User: The target is an HTH marR-type domain-containing protein from Vagococcus.

Target sequence: MMTGRQVNQVFYQVKILEQQIAKIFEERVGISLSRYKLLLILQEKGPCLHSTLKEEMQIDQGAITRHLKVLENEGHVLRQRNPKNNREVFVELTNTAKNKLIACEHKHQQFEALLGTYVDETDLTNLSGLLESLTSALKAIEEK

Starting nanobody, numbered sequentially: EVQLVESGGGLVQAGGSLRLSCVASGINIAGRQLAWYRQPPGNERDWVATIIYDVPFYADSVKGRFTVSRDNAKNTLYLQMNSLEPEDTATYYCWDQLAKIWGQGTLVTVSS

The predicted pose of the binder on its target:
Amino acid sequence: MMTGRQVNQVFYQVKILEQQIAKIFEERVGISLSRYKLLLILQEKGPCLHSTLKEEMQIDQGAITRHLKVLENEGHVLRQRNPKNNREVFVELTNTAKNKLIACEHKHQQFEALLGTYVDETDLTNLSGLLESLTSALKAIEEK
Amino acid sequence: EVQLVESGGGLVQAGGSLRLSCVASGINIAGRQLAWYRQPPGNERDWVATIIYDVPFYADSVKGRFTVSRDNAKNTLYLQMNSLEPEDTATYYCWDQLAKIWGQGTLVTVSS
Repeated sequence: MMTGRQVNQVFYQVKILEQQIAKIFEERVGISLSRYKLLLILQEKGPCLHSTLKEEMQIDQGAITRHLKVLENEGHVLRQRNPKNNREVFVELTNTAKNKLIACEHKHQQFEALLGTYVDETDLTNLSGLLESLTSALKAIEEK
Repeated sequence: EVQLVESGGGLVQAGGSLRLSCVASGINIAGRQLAWYRQPPGNERDWVATIIYDVPFYADSVKGRFTVSRDNAKNTLYLQMNSLEPEDTATYYCWDQLAKIWGQGTLVTVSS
């Protein structure tokens, strides 16, 4: 049976790990994990509505707006309003962002190789499955 | 239920043209985000074009040669492909972002 101590330990471990990932990923790759994912979505899907990016990122409206503002200020995305609906904003990569992604992908591959000297691919796959199970359980509890 | 059915693929010589169709049922395509992807033999699926409302977007490799459009009355998404090159050979799929569904695909072969 799970104890409250086991649950709290796992939650604390996830919280600390998230902080470590955020710090080291940006140091090694040169962009925050969240903004990197956002650029990858735009590279994979092409230009998207603001609302599509919010859905794909699974974050709130304020968070996606802040990320897009940073990227726009850095010259990595362009925002265009739909001429037929002023509230609809299209987001697309700039050429600067495409070049940034190439550099980040190289650094990300180097980081993956380094991480691989400490952690097996099998262990990461198992961890991912366990995290997915925990996420699903928490969503189920939240809906009660 | 919701279905997307692609058609219009076939064999064509380089420099030729084809028009692909994607007929939707179970949904109304008006105003939806719809896309074309292609999967070259032995490779991953690549984005080709997207239409959001009436605003089209294209991958760099197809700009100026391909045109995406929709006919709301026929509930159909189109991809007009001109100046076809052998590198355009692929299975072409339509995608509905909201329903998260793919069509079955239609094969386009461009011979040199």

All structures and binding effects here are computed predictions, not measurements.

Does I52V+F57Y give the target a stronger partner? Both binder residues are in CDR2, with unknown contacts because the starting design has no reliable pose.

Advisor: No, a roughly equivalent one is predicted. The smaller side chain at 52 and the added hydroxyl at 57 leave the pose uncertain, and neither is kept.

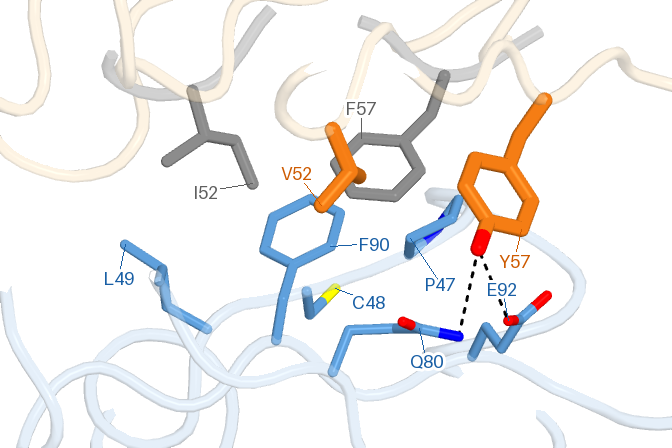
I52V+F57Y near target P47, C48, L49 and F90, with old side chains gray, new ones orange and target residues blue. In every panel, a dashed line is a polar contact in that particular model; a bond that most other predictions lack is treated as absent in the text.

User: If Y53L+F57H were built, replacing two CDR2 aromatics with unknown contacts, would it beat the starting design?

Advisor: Probably not; it is predicted to fall short. Position 53 loses its ring and 57 becomes more polar, but no dependable pose explains the drop.

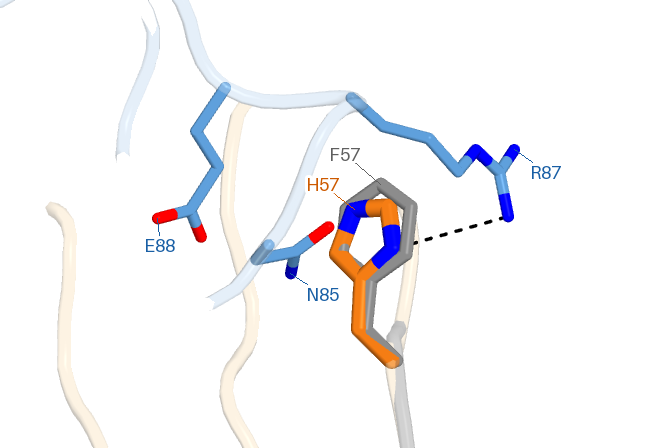
F57H near target N85, R87 and E88, with the old binder laid onto the new pose.

User: Does Y53W+F57L, at the same two positions, make a weaker binder?

Advisor: Not weaker, just about equivalent in the prediction. A pose does emerge: W53 lies against target L49, R81, N82, E88, V89 and F90 and hydrogen-bonds to E88, while L57 meets P47 and F90. These contacts bring no clear advantage, so the starting design stays.

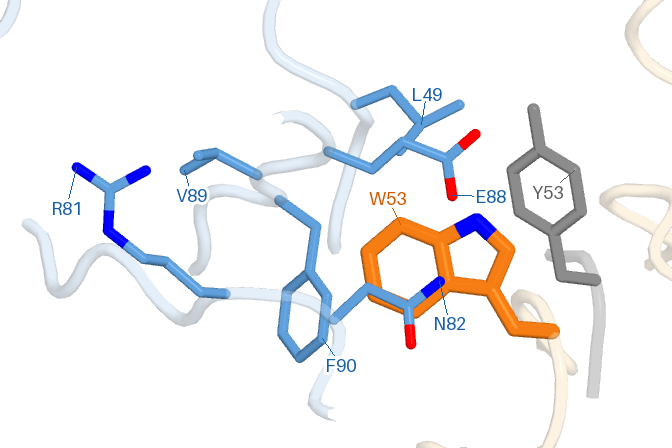
Y53W with target L49, R81, N82, E88, V89 and F90.

User: Does binding rise after Y53L+D54N, two more CDR2 substitutions with no known contacts to lose?

Advisor: No, predicted binding falls. The mutant gives up a ring and a negative charge, and its placement is too uncertain to say which matters.

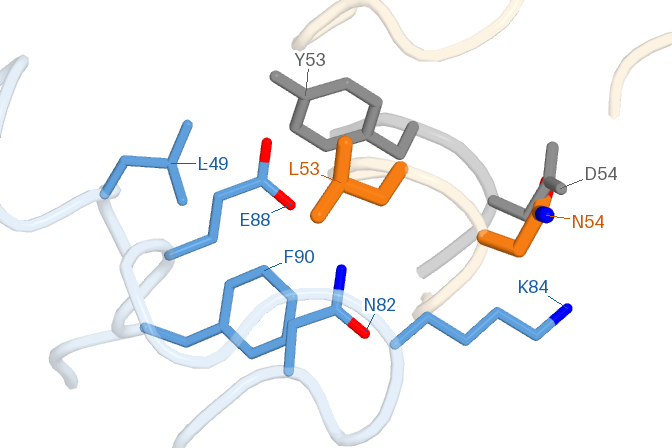
Y53L+D54N near target L49, N82, K84, E88 and F90.

User: Does I52Y+F57Y, again at residues with no established partners, give the target a stronger binder?

Advisor: No, a weaker one is predicted, still without a reliable pose. The earlier mutant with V52 and the same Y57 came out even, so tyrosine seems less suitable than valine at 52, perhaps because of its bulk.

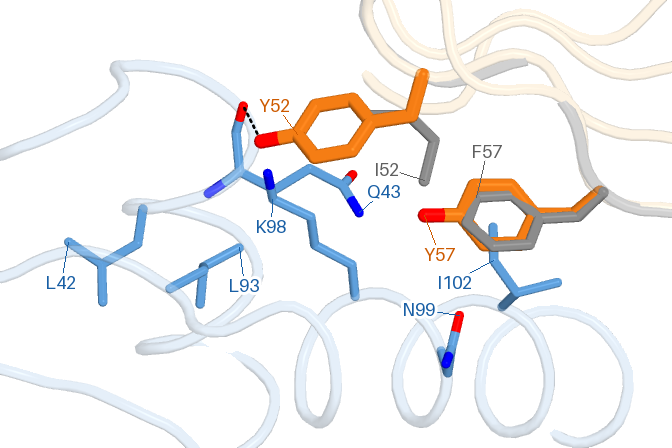
I52Y+F57Y near target L42, Q43, L93 and K98, with the old binder laid onto the new pose.

User: Would D54S+Q97V beat the starting design? Q97 is in CDR3 and, like D54, has no known contacts.

Advisor: Probably not; the prediction puts it behind. It removes a charge and a hydrogen-bonding amide, but there is no trustworthy interface to interpret.

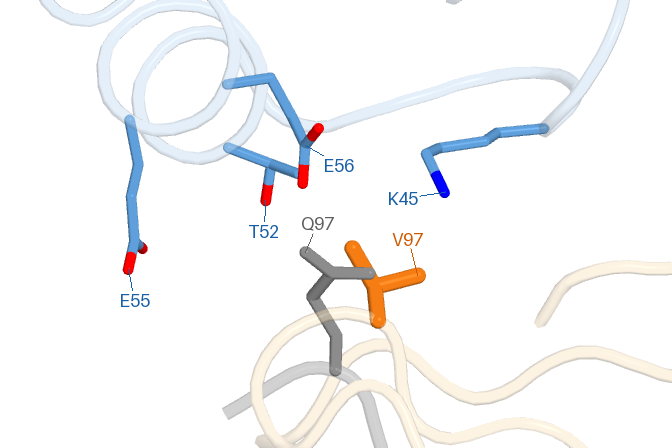
Q97V near target K45, T52, E55 and E56.

User: Does N28T+I52L weaken binding? N28 is in CDR1, and neither residue has defined contacts.

Advisor: Not weaker; it is predicted to be far stronger, and becomes the best design so far. A credible pose appears, with L52 against target C48, L49 and F90, while T28 has no consistent partner. Leucine branches farther from the backbone than isoleucine and may fit this hydrophobic patch better, though the two substitutions are not tested apart.

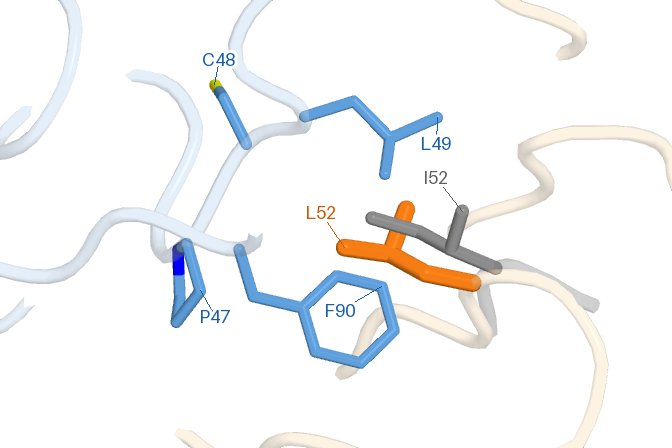
I52L with target P47, C48, L49 and F90.

User: Building on that design, does binding rise after F57M+W95Y? F57 rests on target P47 and F90, and W95 in CDR3 grazes K45.

Advisor: No, predicted binding falls sharply and the pose becomes unreliable. Flexible methionine may be a poor replacement for a flat ring against proline and phenylalanine, though shrinking W95 could also contribute.

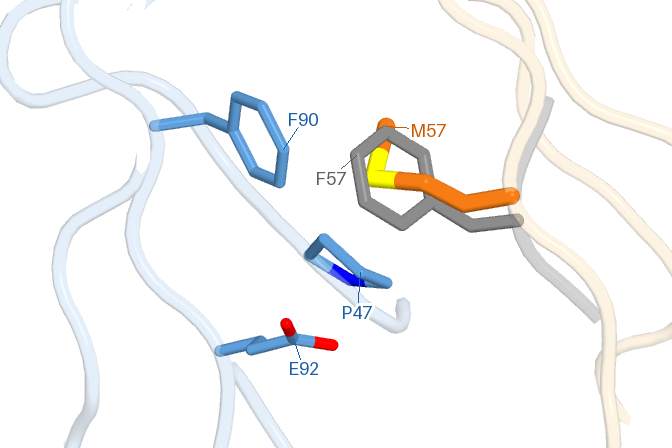
F57M near target P47, F90 and E92.

User: Does T50A+D54L give the target a stronger partner? T50 in CDR2 brushes target K45 and P47, and D54 forms a salt bridge with K84.

Advisor: No, a much weaker one is predicted, with no settled pose. Leucine cannot pair with a lysine's charge, which is one plausible cost; trimming T50 may be another.

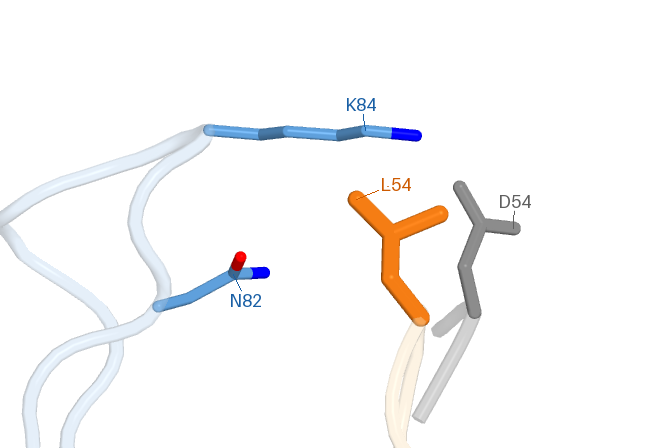
D54L near target N82 and K84, with the mutant laid onto the earlier design's pose.

User: Would L52G+D54N beat the best design so far? L52 sits against target C48, L49 and F90, and D54 pairs with K84.

Advisor: Probably not; it is predicted to fall short. G52 only skims F90, and N54 has no lasting contact. The pose shifts: binder Q33 and T50 reach F90 and Y53 trades L49 for N82, while hydrogen bonds from binder Q33 to target T52 and from binder W47 to the K45 backbone disappear. The new contacts apparently cannot repay those losses.

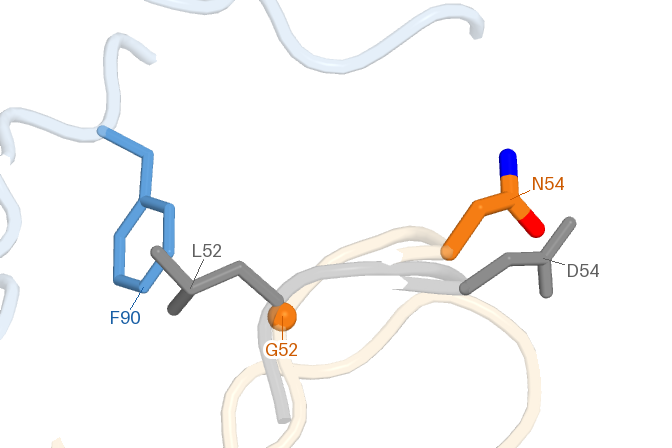
L52G+D54N near target F90, with the old binder laid onto the new pose.

User: Does D54G+W95F make a weaker binder? These residues provide the K84 salt bridge and a light touch on target K45.

Advisor: Yes, a far weaker one in the prediction, without a dependable pose. Every mutant replacing D54 has done worse, suggesting that the acid suits this polar loop, although each carries a second substitution.

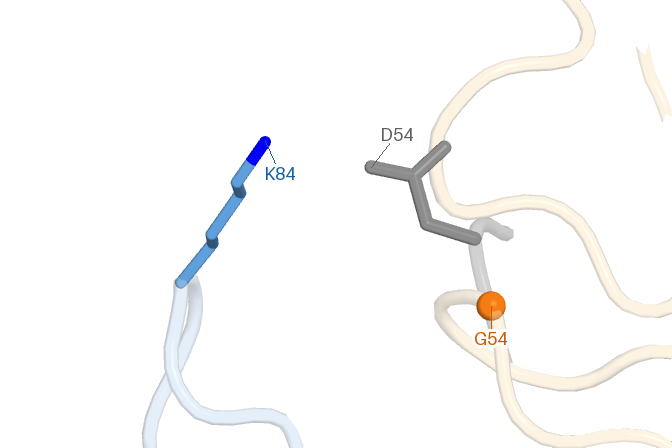
D54G near target K84.

User: Does binding rise after T50Q+L98D? T50 lightly touches target K45 and P47, while L98 in CDR3 has no regular partner.

Advisor: Yes, predicted binding rises, making this the best design so far. Q50 hydrogen-bonds to the backbone of target P47, although binder W47 loses its bond to the K45 backbone. Glutamine's longer reach may help, but D98, which makes no consistent contact, could contribute indirectly.

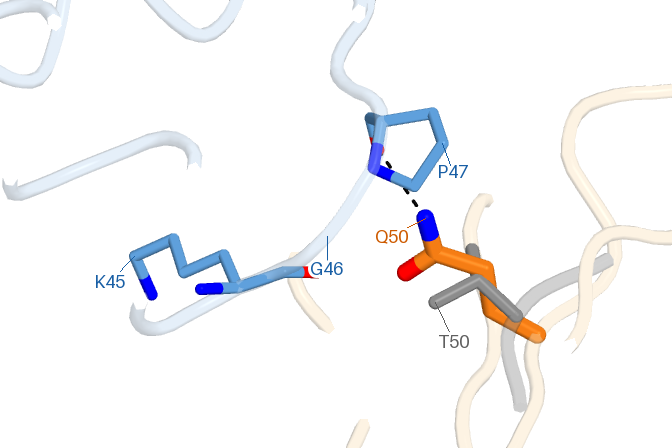
T50Q with target K45, G46 and P47.

User: Does Y53F+Q97R give the target a stronger partner than that? Y53 lies against target L49 and E88; Q97 hydrogen-bonds to K45 and E56 and touches T52.

Advisor: No, a much weaker one is predicted. F53 keeps both contacts. R97 still touches target T52 and bonds to the K45 backbone, but its link to E56 is gone, as is binder K100's salt bridge to E56. Arginine may fit this polar network poorly despite the nearby acid, though the missing hydroxyl at 53 could also matter.

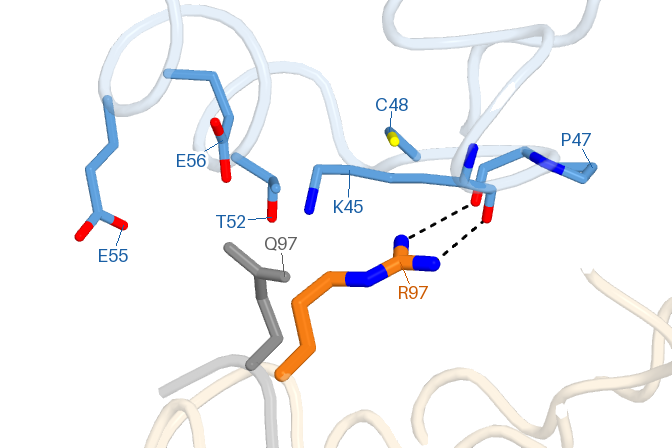
Q97R with target K45, T52, E55 and E56.

User: Would L52F+Y53A beat the best design so far? L52 currently meets target C48 and F90, and Y53 meets L49 and E88.

Advisor: Probably not; it is predicted to fall far short, and no clear pose remains. Phenylalanine may crowd the spot leucine fills, while alanine is probably too short to cover L49.

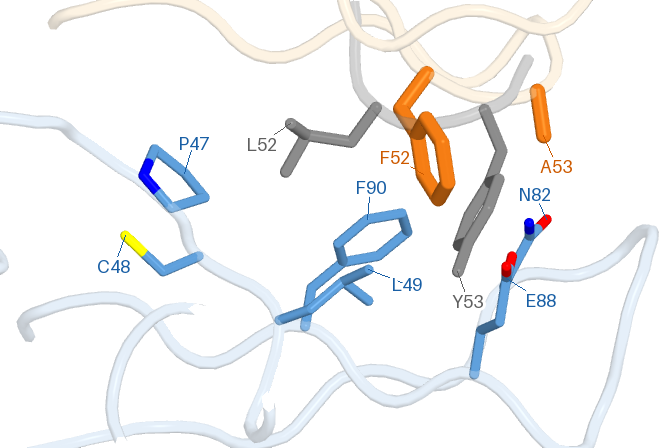
L52F+Y53A near target C48, L49, E88 and F90.

User: Does Y53F+F57I weaken binding? Y53 covers target L49 and E88, and F57 covers P47 and F90.

Advisor: Yes, predicted binding is much weaker and the placement uncertain. Isoleucine may not reproduce the ring's broad contact at 57, but Y53F now appears in two poor mutants and could share the blame.

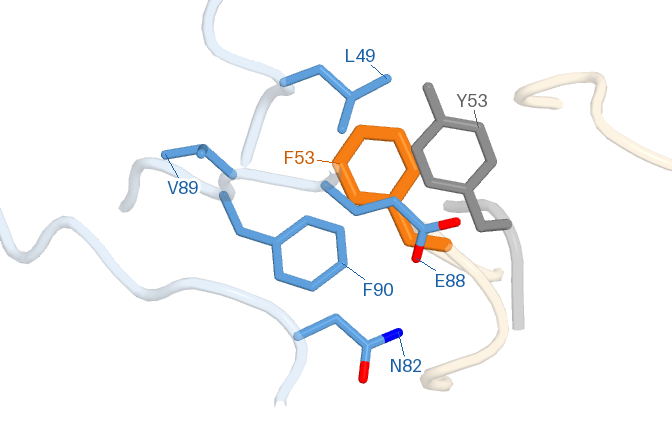
Y53F near target L49, E88 and F90, with the mutant laid onto the earlier design's pose.

User: Does binding rise after Y53N+F57V, which replaces the same rings against target L49, E88, P47 and F90?

Advisor: No, it falls steeply in the prediction, again with no reliable pose. Both side chains shrink and one becomes more polar, which probably leaves the hydrophobic patch poorly covered.

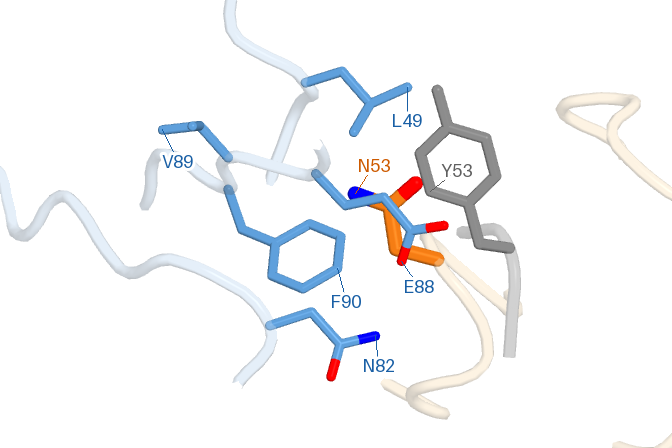
Y53N near target L49, E88 and F90, with the mutant laid onto the earlier design's pose.

User: Does Y53I+K100R give the target a stronger partner? Y53 contacts target L49 and E88, and K100 in CDR3 forms salt bridges with E55 and E56.

Advisor: Yes, a stronger one is predicted, and both substitutions are kept. I53 retains the L49 and E88 contacts, so a ring seems unnecessary there, while R100 pairs only with E55. The contacts do not explain the gain, and neither substitution can be credited alone.

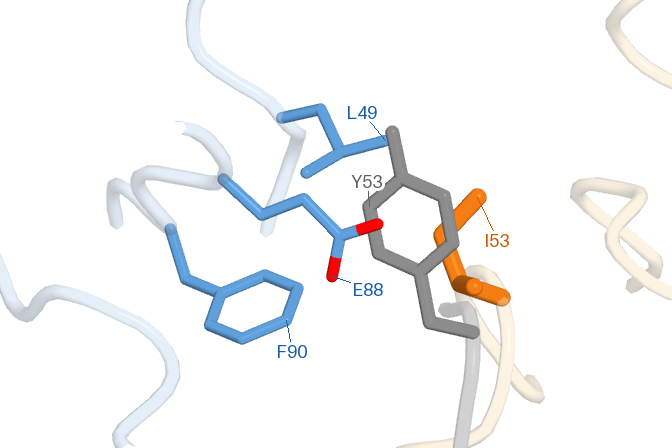
Y53I with target L49, E88 and F90.

User: Which design is best overall, and what does this target want from a binder?

Advisor: The best carries N28T+T50Q+I52L+Y53I+L98D+K100R: EVQLVESGGGLVQAGGSLRLSCVASGITIAGRQLAWYRQPPGNERDWVAQILIDVPFYADSVKGRFTVSRDNAKNTLYLQMNSLEPEDTATYYCWDQDARIWGQGTLVTVSS

It is predicted to bind far better than the starting design, with moderate confidence in the interface.

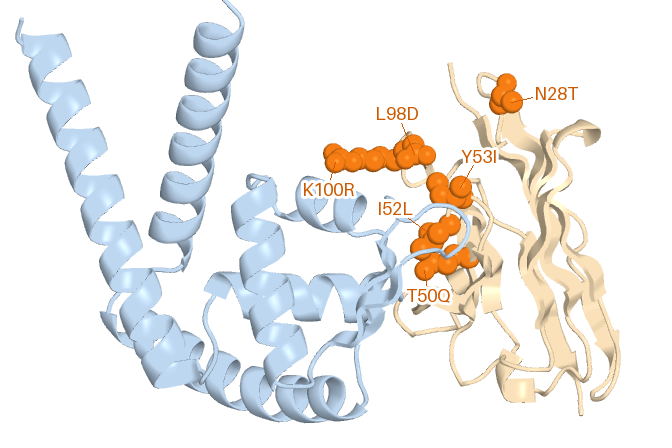
The whole final complex, with the target pale blue, the binder pale orange and side chains that differ from the start as orange spheres.

The predictions favor hydrophobic coverage of target P47, C48, L49 and F90. Binder L52 meets C48 and F90, I53 meets L49 and E88, V55 meets F90, and F57 spans P47 and F90. Framework W47 lies along target K45, G46 and P47.

Around this patch they favor matched polar groups. Binder Q50 bonds to the P47 backbone, Q33 to target T52 while touching L49, and Q97 to K45 and E56. Binder R100 pairs with E55, and framework D60 with target K98. Aspartate is favored at 54, though in the final model it hydrogen-bonds to N82 and sits near the like charge of E88, so its earlier salt bridge to K84 may not be the whole reason.

The predictions disfavor glycine or aromatics at binder position 52, alanine, asparagine or phenylalanine at 53, replacing D54, W95 or Q97, and losing the ring at 57, although Y53W+F57L comes out even with the starting design. All substitutions come in pairs, so these single-position preferences remain inferences.